Refining a nanobody against a DUF3788 protein

The surface this nanobody covers on its target, a DUF3788 domain-containing protein from Bacillota, is rich in acidic side chains. It comprises the N-terminal tail, the helix that follows, and a neighbouring patch of strands and loops. Every structure and binding effect described here is computed rather than measured.

Target sequence: MMVNELNQEELESIIGKKKTKLFKKLNSQIHRFYQLDELWCTGGKNWDYEYKIKSKSKSFCSFLFKENVLGFMIIFGKDERVSVEEKRLQFSKEILEKYDNASTFHDGKWVLFEINSDNLNDQFLKLLEIKRKPNVK

Starting nanobody: DVQLVESGGGVVQPGGSLRLSCVASGYLSDGTSNGWYRQAPGKEREKVAHISFKGNTNYADSAKGRFTISRDESKNTVYLQMNSLRPEDTAAYYCRAFDATTGTTYWGQGTLVTVSS

Here is the predicted structure of the unmutated complex.
């Protein structure tokens, strides 16, 4: 179900002030390089809300929200998974462990990160570049 | 138009209990979350408890184990059960509703809770 953008007060009431700042920082970094379609909706079974960023009707990445948890999901299609394998040495062990343990479904490999710091933001941007080259600047 | 009206505040001794009620008038969608906030004199308003539209709850560290948020959808009422009250809990308590389908936030006018011996 589509919903309106969560304001700062609602975000903070769900995930706290620290994770709200982490969400806004990573989202701002993504929008610095990408101007893509955005959609707020109710989450699936395990989440209250999802903020989807889409490239030409396909998932680019998503932020996921439930009580005290901020998630970040990237879904990798077949060609994108090939590109990840070609570039494995560019990624940290932490990134690759999450990637390698993620399940592959009909629509791709669903790699979920729980965001508790900004330490991996540059790595997340590298992963997103596999899906699409920057289209801003 | 939606109005939220709190009740149940008052003066109580330390260790006592109070139950706050917040009745909504008007239409709120199934995508509505609720919360209780408080503001002590000279301090910023802070979250005490939150309940999502799916019924998932969270609490401020100061409230965990002592306070419980609950919702009775048949009565359009949200509750805050406050047990083991402390002088530090003295504040004006505000009910909040957020309707995700409209993006609108509603606040009650507040009810005063005073914990003193």
């Amino acid at each position: 179900m589509m919903v309106n953008e969560l304001n700062q007060e609602e975000l903070e009431s769900i995930i706290g002030k620290k994770k709200t700042k982490l969400f806004k920082k990573l989202n701002s970094q993504i929008h610095r390089f990408y101007q893509l379609d955005e959609l707020w909706c109710t989450g699936g079974k395990n989440w209250d809300y999802e903020y989807k960023i889409k490239s030409k009707s396909k998932s680019f990445c998503s932020f996921l929200f439930k009580e005290n948890v901020l998630g970040f999901m990237i879904i990798f299609g077949k060609d994108e998974r090939v590109s990840v394998e070609e570039k494995r040495l560019q990624f940290s062990k932490e990134i690759l462990e999450k990637y390698d343990n993620a399940s592959t479904f009909h629509d791709g490999k669903w790699v979920l990160f729980e965001i508790n710091s900004d330490n991996l933001n540059d790595q997340f941007l590298k992963l997103l570049e596999i899906k699409r080259k920057p289209n801003v600047k | 138009d939606v109005q939220l009206v709190e009740s149940g505040g008052g003066v109580v001794q330390p260790g006592g209990s109070l139950r706050l009620s917040c009745v909504a008038s008007g239409y709120l969608s199934d995508g509505t979350s609720n919360g209780w906030y408080r503001q002590a004199p000279g301090k910023e308003r802070e979250k005490v408890a939150h309940i999502s539209f799916k019924g998932n709850t969270n609490y401020a560290d100061s409230a965990k184990g002592r306070f419980t948020i609950s919702r009775d959808e048949s009565k359009n009422t949200v509750y805050l059960q406050m047990n083991s009250l402390r002088p530090e809990d003295t504040a004006a308590y505000y009910c909040r509703a957020f309707d995700a389908t409209t993006g609108t936030t509603y606040w009650g006018q507040g009810t005063l809770v005073t914990v003193s011996s």

Numbering runs sequentially along each chain, without an antibody scheme. Each trial makes replacements in the incumbent, the best nanobody so far, and is compared with it.

The first trial puts aspartate in place of the binder's Gly31, which grazes target Tyr49, and leucine in place of Phe53, a CDR2 residue resting on target Thr42, Asp48 and Tyr49. Think of this pair as a large predicted downgrade to binding. No reliable pose emerges; leucine may cover that patch less well than a flat ring.

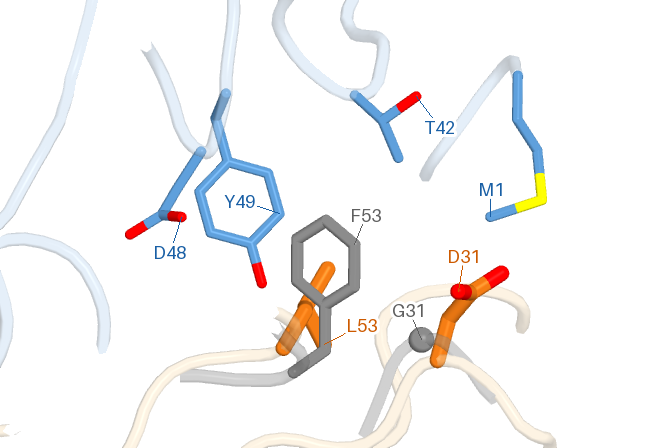
Asp31 and Leu53, laid onto the incumbent's pose near target Met1, Thr42, Asp48 and Tyr49, with old side chains gray, new ones orange and target residues blue. Here and below, any dashes link polar atoms that lie close in one sampled model; only those that persist from model to model count as bonds in the text.

Leucine in place of Phe53 next comes with threonine in place of Ser52, which lightly touches target Asp48 and Glu67. If these are introduced, the computed verdict for binding is impairment. The pose is again uncertain, and the shared loss of the ring makes position 53 a suspect.

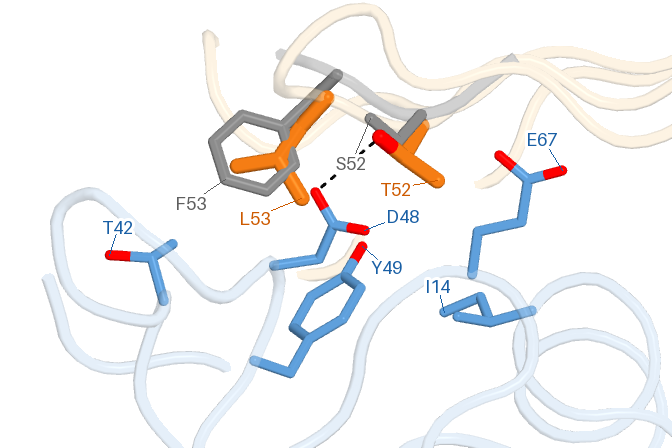
Thr52 and Leu53 near target Thr42, Asp48, Tyr49 and Glu67.

The same two binder sites then receive proline in place of Ser52 and tryptophan in place of Phe53. With this modification, predicted affinity falls sharply. The binder cannot be placed confidently, but proline could distort CDR2, and tryptophan may be too bulky.

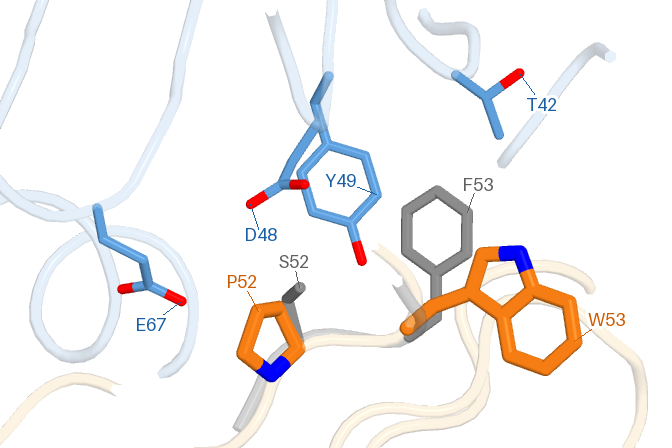
Pro52 and Trp53, laid onto the incumbent's pose near target Thr42, Asp48, Tyr49 and Glu67.

The fourth trial has aspartate in place of Asn56, which hydrogen-bonds to target Asp48, and tryptophan in place of Phe98, a CDR3 residue lying against target Leu6 and Glu10. Modelled binding trails the incumbent's by far, with no dependable pose. Aspartate would face another acid without the amide's hydrogen-bond donor, and the larger ring may fit poorly.

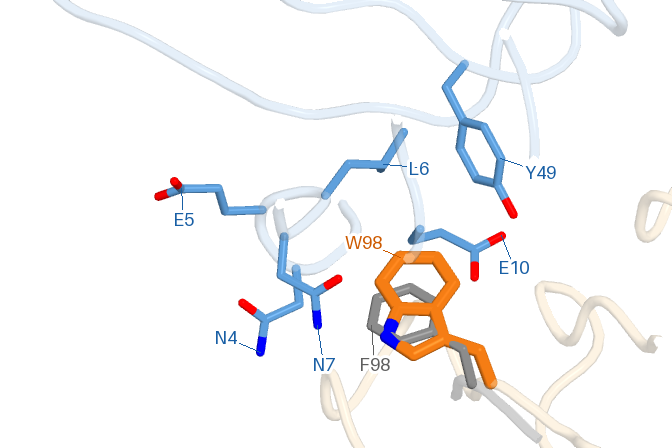
Trp98 near target Leu6, Asn7 and Glu10.

Within CDR3, serine goes in place of Ala100 and arginine in place of Gly103. The alanine contacts target Val3 and forms a backbone-to-backbone hydrogen bond with Asn4, which the glycine brushes. The model suggests that the pair leaves affinity much lower. The geometry is unresolved, though a loop following the target's tail so closely may depend on small residues.

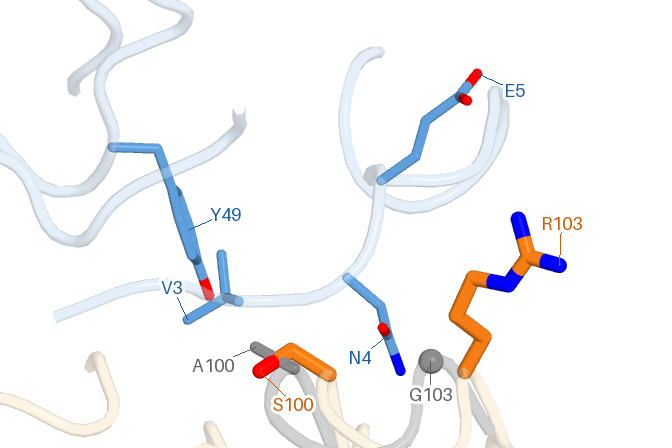
Ser100 and Arg103 near target Val3, Asn4 and Glu5.

Next come serine in place of Thr57, which skims target Glu67, leucine in place of Phe98 against the target's Leu6, and serine in place of Gly103 beside its Asn4. For binding, the set is predicted to be very harmful, and no clear pose results. With both a larger and a smaller residue tried at 98, phenylalanine's particular shape may matter.

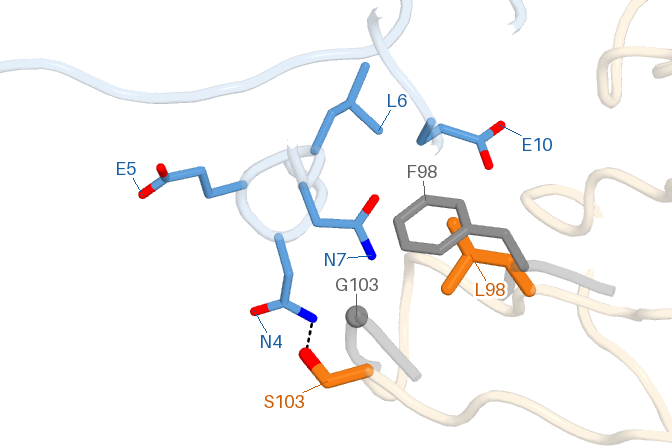
Leu98 and Ser103 near target Asn4, Leu6 and Glu10.

The seventh trial puts glycine in place of Phe53, alanine in place of Gly103 and tyrosine in place of Asn58. That asparagine hydrogen-bonds to target Glu67 and to the backbone of Ser13 and Ile14. Think of the trio as a steep downgrade in modelled binding. The placement is unreliable; glycine offers no side chain to pack, and tyrosine probably cannot reproduce the amide's short links.

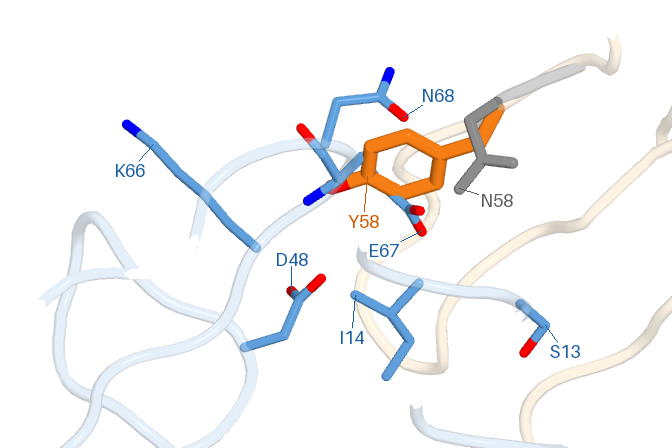
Tyr58, laid onto the incumbent's pose near target Ser13, Ile14 and Glu67.

Asparagine in place of Gly31, near target Tyr49, is paired with lysine in place of Asn56, the partner of target Asp48. If both are introduced, the expected verdict is weaker binding. Lysine might seem suited to an acid, yet no trustworthy pose forms, so a compact neutral amide may serve better than either charge.

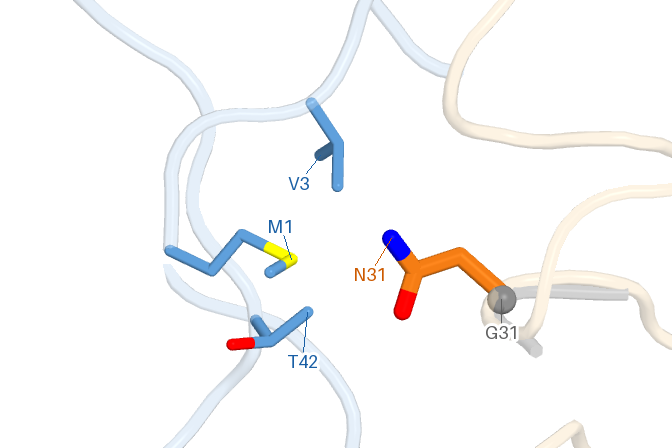
Asn31 near target Met1, Val3 and Thr42.

Lysine in place of Phe53, the ring beside target Asp48 and Tyr49, then joins serine in place of Gly103, near target Asn4. Computed affinity drops steeply, and the pose is undetermined. A possible attraction to Asp48 seems not to repay the loss of the ring, the glycine or both.

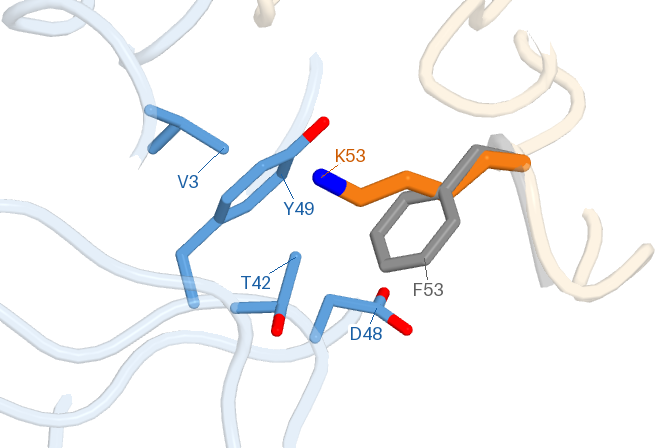
Lys53, laid onto the incumbent's pose near target Thr42, Asp48 and Tyr49.

The tenth trial has leucine in place of Gly31, serine in place of Thr101 and arginine in place of Thr104. The glycine grazes target Tyr49, Thr101 brushes target Met1 and Asn4, and Thr104 has no steady partner. Predicted binding surpasses the incumbent's. Leu31 settles against Met1, Ser101 keeps a faint touch on Asn4, and Arg104 makes no lasting contact. The new hydrophobic packing is a plausible cause, though it is not isolated. All three replacements carry forward in the new incumbent.

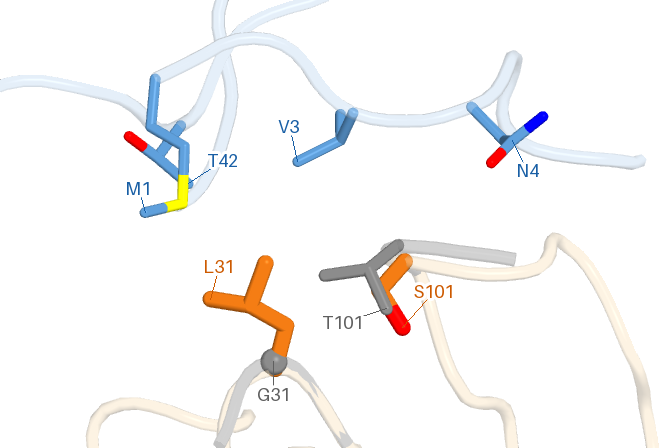
Leu31 and Ser101 near target Met1, Val3 and Asn4.

This design receives tyrosine in place of Phe53, glutamate in place of Phe98 and threonine in place of Gly103. Here Phe98 lies against target Leu6, Asn7 and Glu10, and Gly103 skims Asn4 and Asn7. The model suggests that affinity ends up far lower, and gives no firm pose. Glutamate would trade a packing surface for an acid beside Glu10, so the mild change at 53 cannot be judged separately.

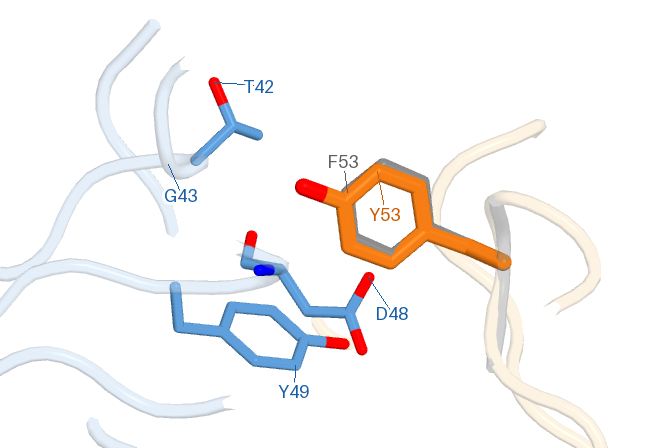
Tyr53, laid onto the incumbent's pose near target Thr42, Asp48 and Tyr49.

Another trial puts proline in place of that same Phe98 and leucine in place of Thr102, which just reaches target Asn4. For modelled binding, this is severely harmful. No credible arrangement appears; proline removes the ring and may also bend CDR3 away from the tail.

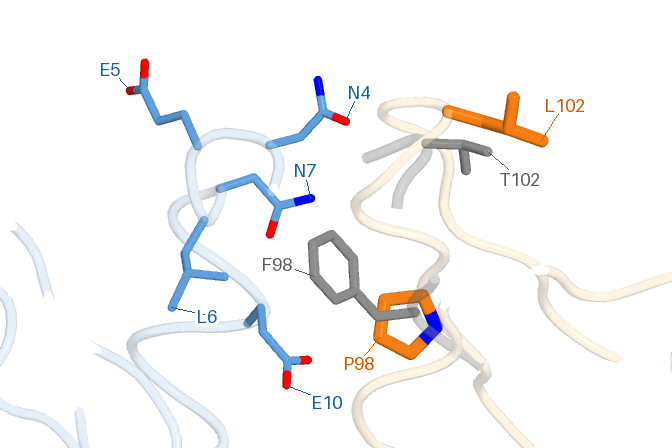
Pro98 and Leu102, laid onto the incumbent's pose near target Asn4, Leu6 and Glu10.

The thirteenth trial combines isoleucine in place of Leu31, which contacts target Met1, glutamate in place of Phe53, and isoleucine in place of Thr57, near target Glu67. Think of these as a major predicted downgrade. The pose is doubtful, but an acid replacing the ring beside target Asp48 is the likeliest liability.

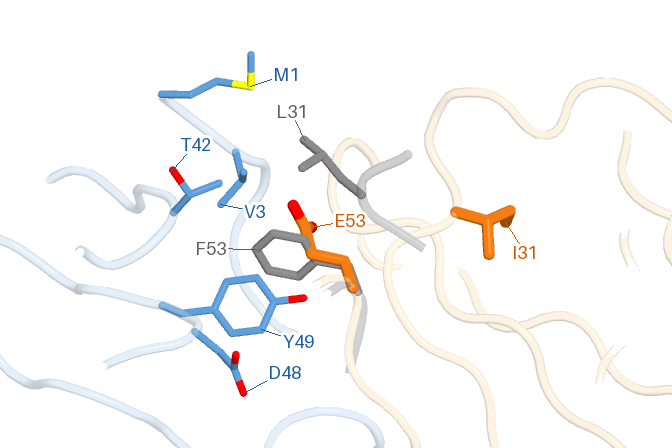
Ile31 and Glu53, laid onto the incumbent's pose near target Met1, Thr42, Asp48 and Tyr49.

Aspartate in place of Asn56 and tryptophan in place of Phe98 return, at target Asp48 and Leu6 respectively, now with proline in place of Gly103. If all three are introduced, the computed verdict is heavy impairment, with no settled pose. The first two already lost together, so the result says little about proline.

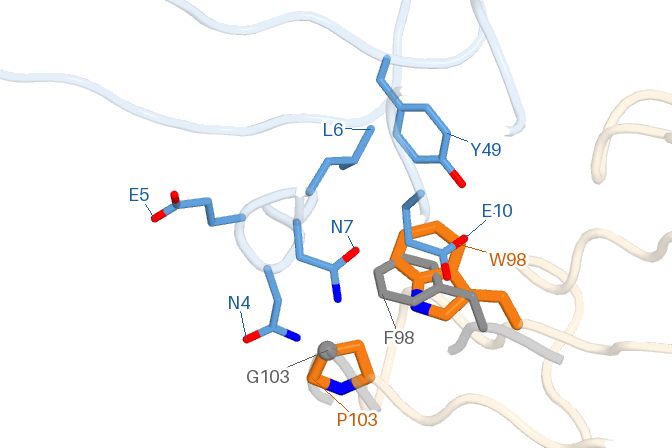
Trp98 and Pro103 near target Asn4, Leu6, Asn7 and Glu10.

Leucine then goes in place of Arg96, which lies against target Glu9 and forms a salt bridge with Glu10, and glutamine in place of Gly103, near target Asn4 and Asn7. Predicted affinity plunges. Although the pose is unclear, leucine cannot make that salt bridge, and any side chain at 103 may hinder the loop's turn.

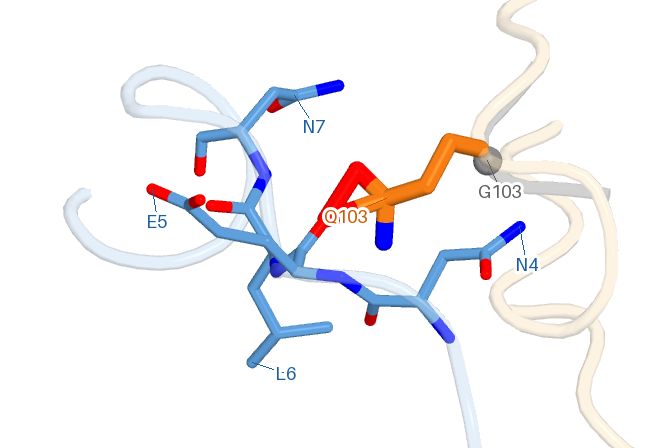
Gln103 near target Asn4, Leu6 and Asn7.

The sixteenth trial has phenylalanine in place of Asn58, a hydrogen-bond partner of target Ser13 and Glu67, tyrosine in place of Phe98 against the target's Leu6, and lysine in place of Ser101 by its Asn4. Expected binding falls far short of the incumbent's, and the placement is uncertain. Phenylalanine cannot supply the amide's hydrogen bonds, which could suffice to explain the loss.

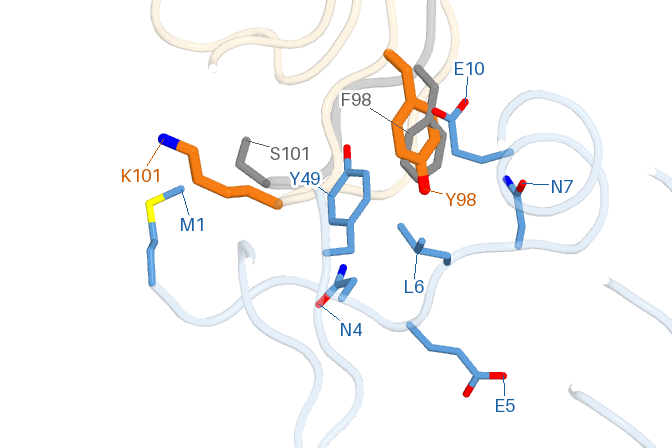
Tyr98 and Lys101 near target Asn4, Leu6 and Glu10.

In CDR1, serine goes in place of Asp30, which has no steady target partner, and valine in place of Leu31, which rests on target Met1. The model suggests that this leaves affinity much higher. Ser30 also has no lasting contact, while Val31 lightly touches Met1, Val3, Thr42 and Tyr49. These contacts do not explain so large a gain. Shedding a negative charge near an acidic surface may help, as may valine's compact shape. Both replacements join the incumbent.

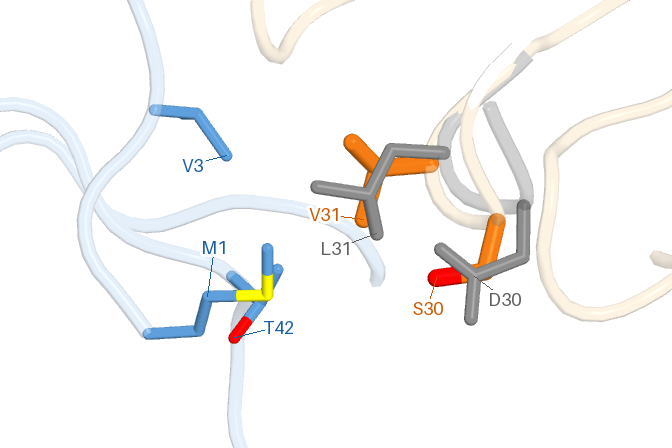
Ser30 and Val31 near target Met1, Val3 and Thr42.

That design receives lysine in place of Asn56, tyrosine in place of Asn58 and glutamine in place of Thr105. The old residues hydrogen-bond, respectively, to target Asp48, to Glu67 and the Ser13–Ile14 backbone, and to Asn7. For binding, the set is predicted to be strongly harmful. Lys56 sits near the like-charged target Lys66, Tyr58 keeps only packing on Glu67, and Gln105 bonds to Glu9 instead. Binder Lys47 gains a salt bridge to Glu67 but stops packing on Ser13, and binder Ser33 and His50 lose their bonds to Glu10. The new links apparently cannot compensate for the disrupted network.

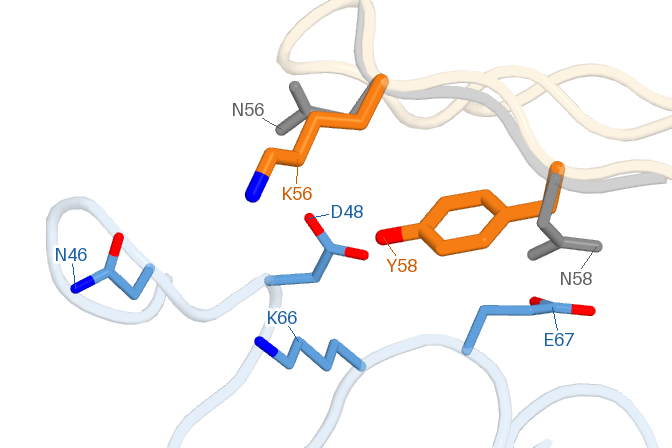
Lys56 and Tyr58 near target Asp48, Lys66 and Glu67, with the incumbent laid onto the new pose.

The best design overall comes from the seventeenth trial and differs from the start by Ser30, Val31, Ser101 and Arg104. It is predicted to bind far better, with a confidently modelled interface.

Final nanobody: DVQLVESGGGVVQPGGSLRLSCVASGYLSSVTSNGWYRQAPGKEREKVAHISFKGNTNYADSAKGRFTISRDESKNTVYLQMNSLRPEDTAAYYCRAFDASTGRTYWGQGTLVTVSS

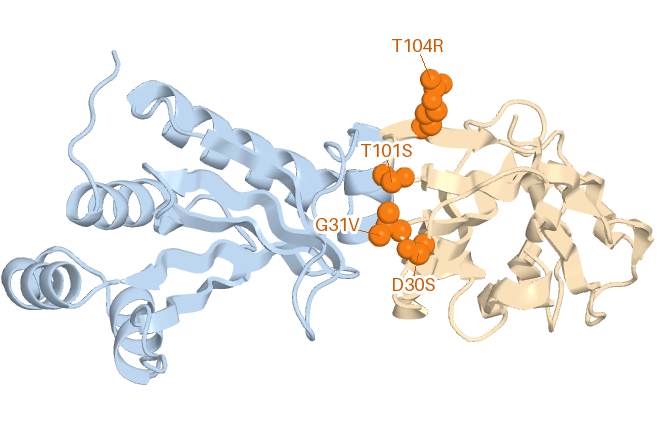
The final complex, with the target pale blue, the binder pale orange and side chains that differ from the start as orange spheres.

Against this target, the predictions favor hydrogen-bond donors and a well-placed positive charge facing the acids. The binder's Arg96 forms salt bridges with target Glu9 and Glu10, Ser33 and His50 bond to Glu10, Ser52 and Asn56 to Asp48, and His50 and Asn58 to Glu67. The binder's Tyr37, Lys47 and Asn58 hold target Ser13, while Lys54 reaches the backbone of Gly43, Gly44 and Trp47.

They also favor phenylalanine at binder position 53, over target Thr42, Asp48 and Tyr49, and at 98, over Leu6, Asn7 and Glu10. Along the target's tail, small CDR3 residues appear to suit: Ala100, Ser101 and Thr102 bond to Asn4 through backbone atoms, and Thr105 bonds to Asn7. In CDR1, the preferred pairing is neutral serine at 30 with compact, hydrophobic valine at 31.

The predictions discourage replacing either phenylalanine, Gly103 or Arg96, placing a charge at 56 or a ring at 58, and adding acids to the binding face. Since replacements always came in groups, these preferences are inferred from combinations rather than established one residue at a time.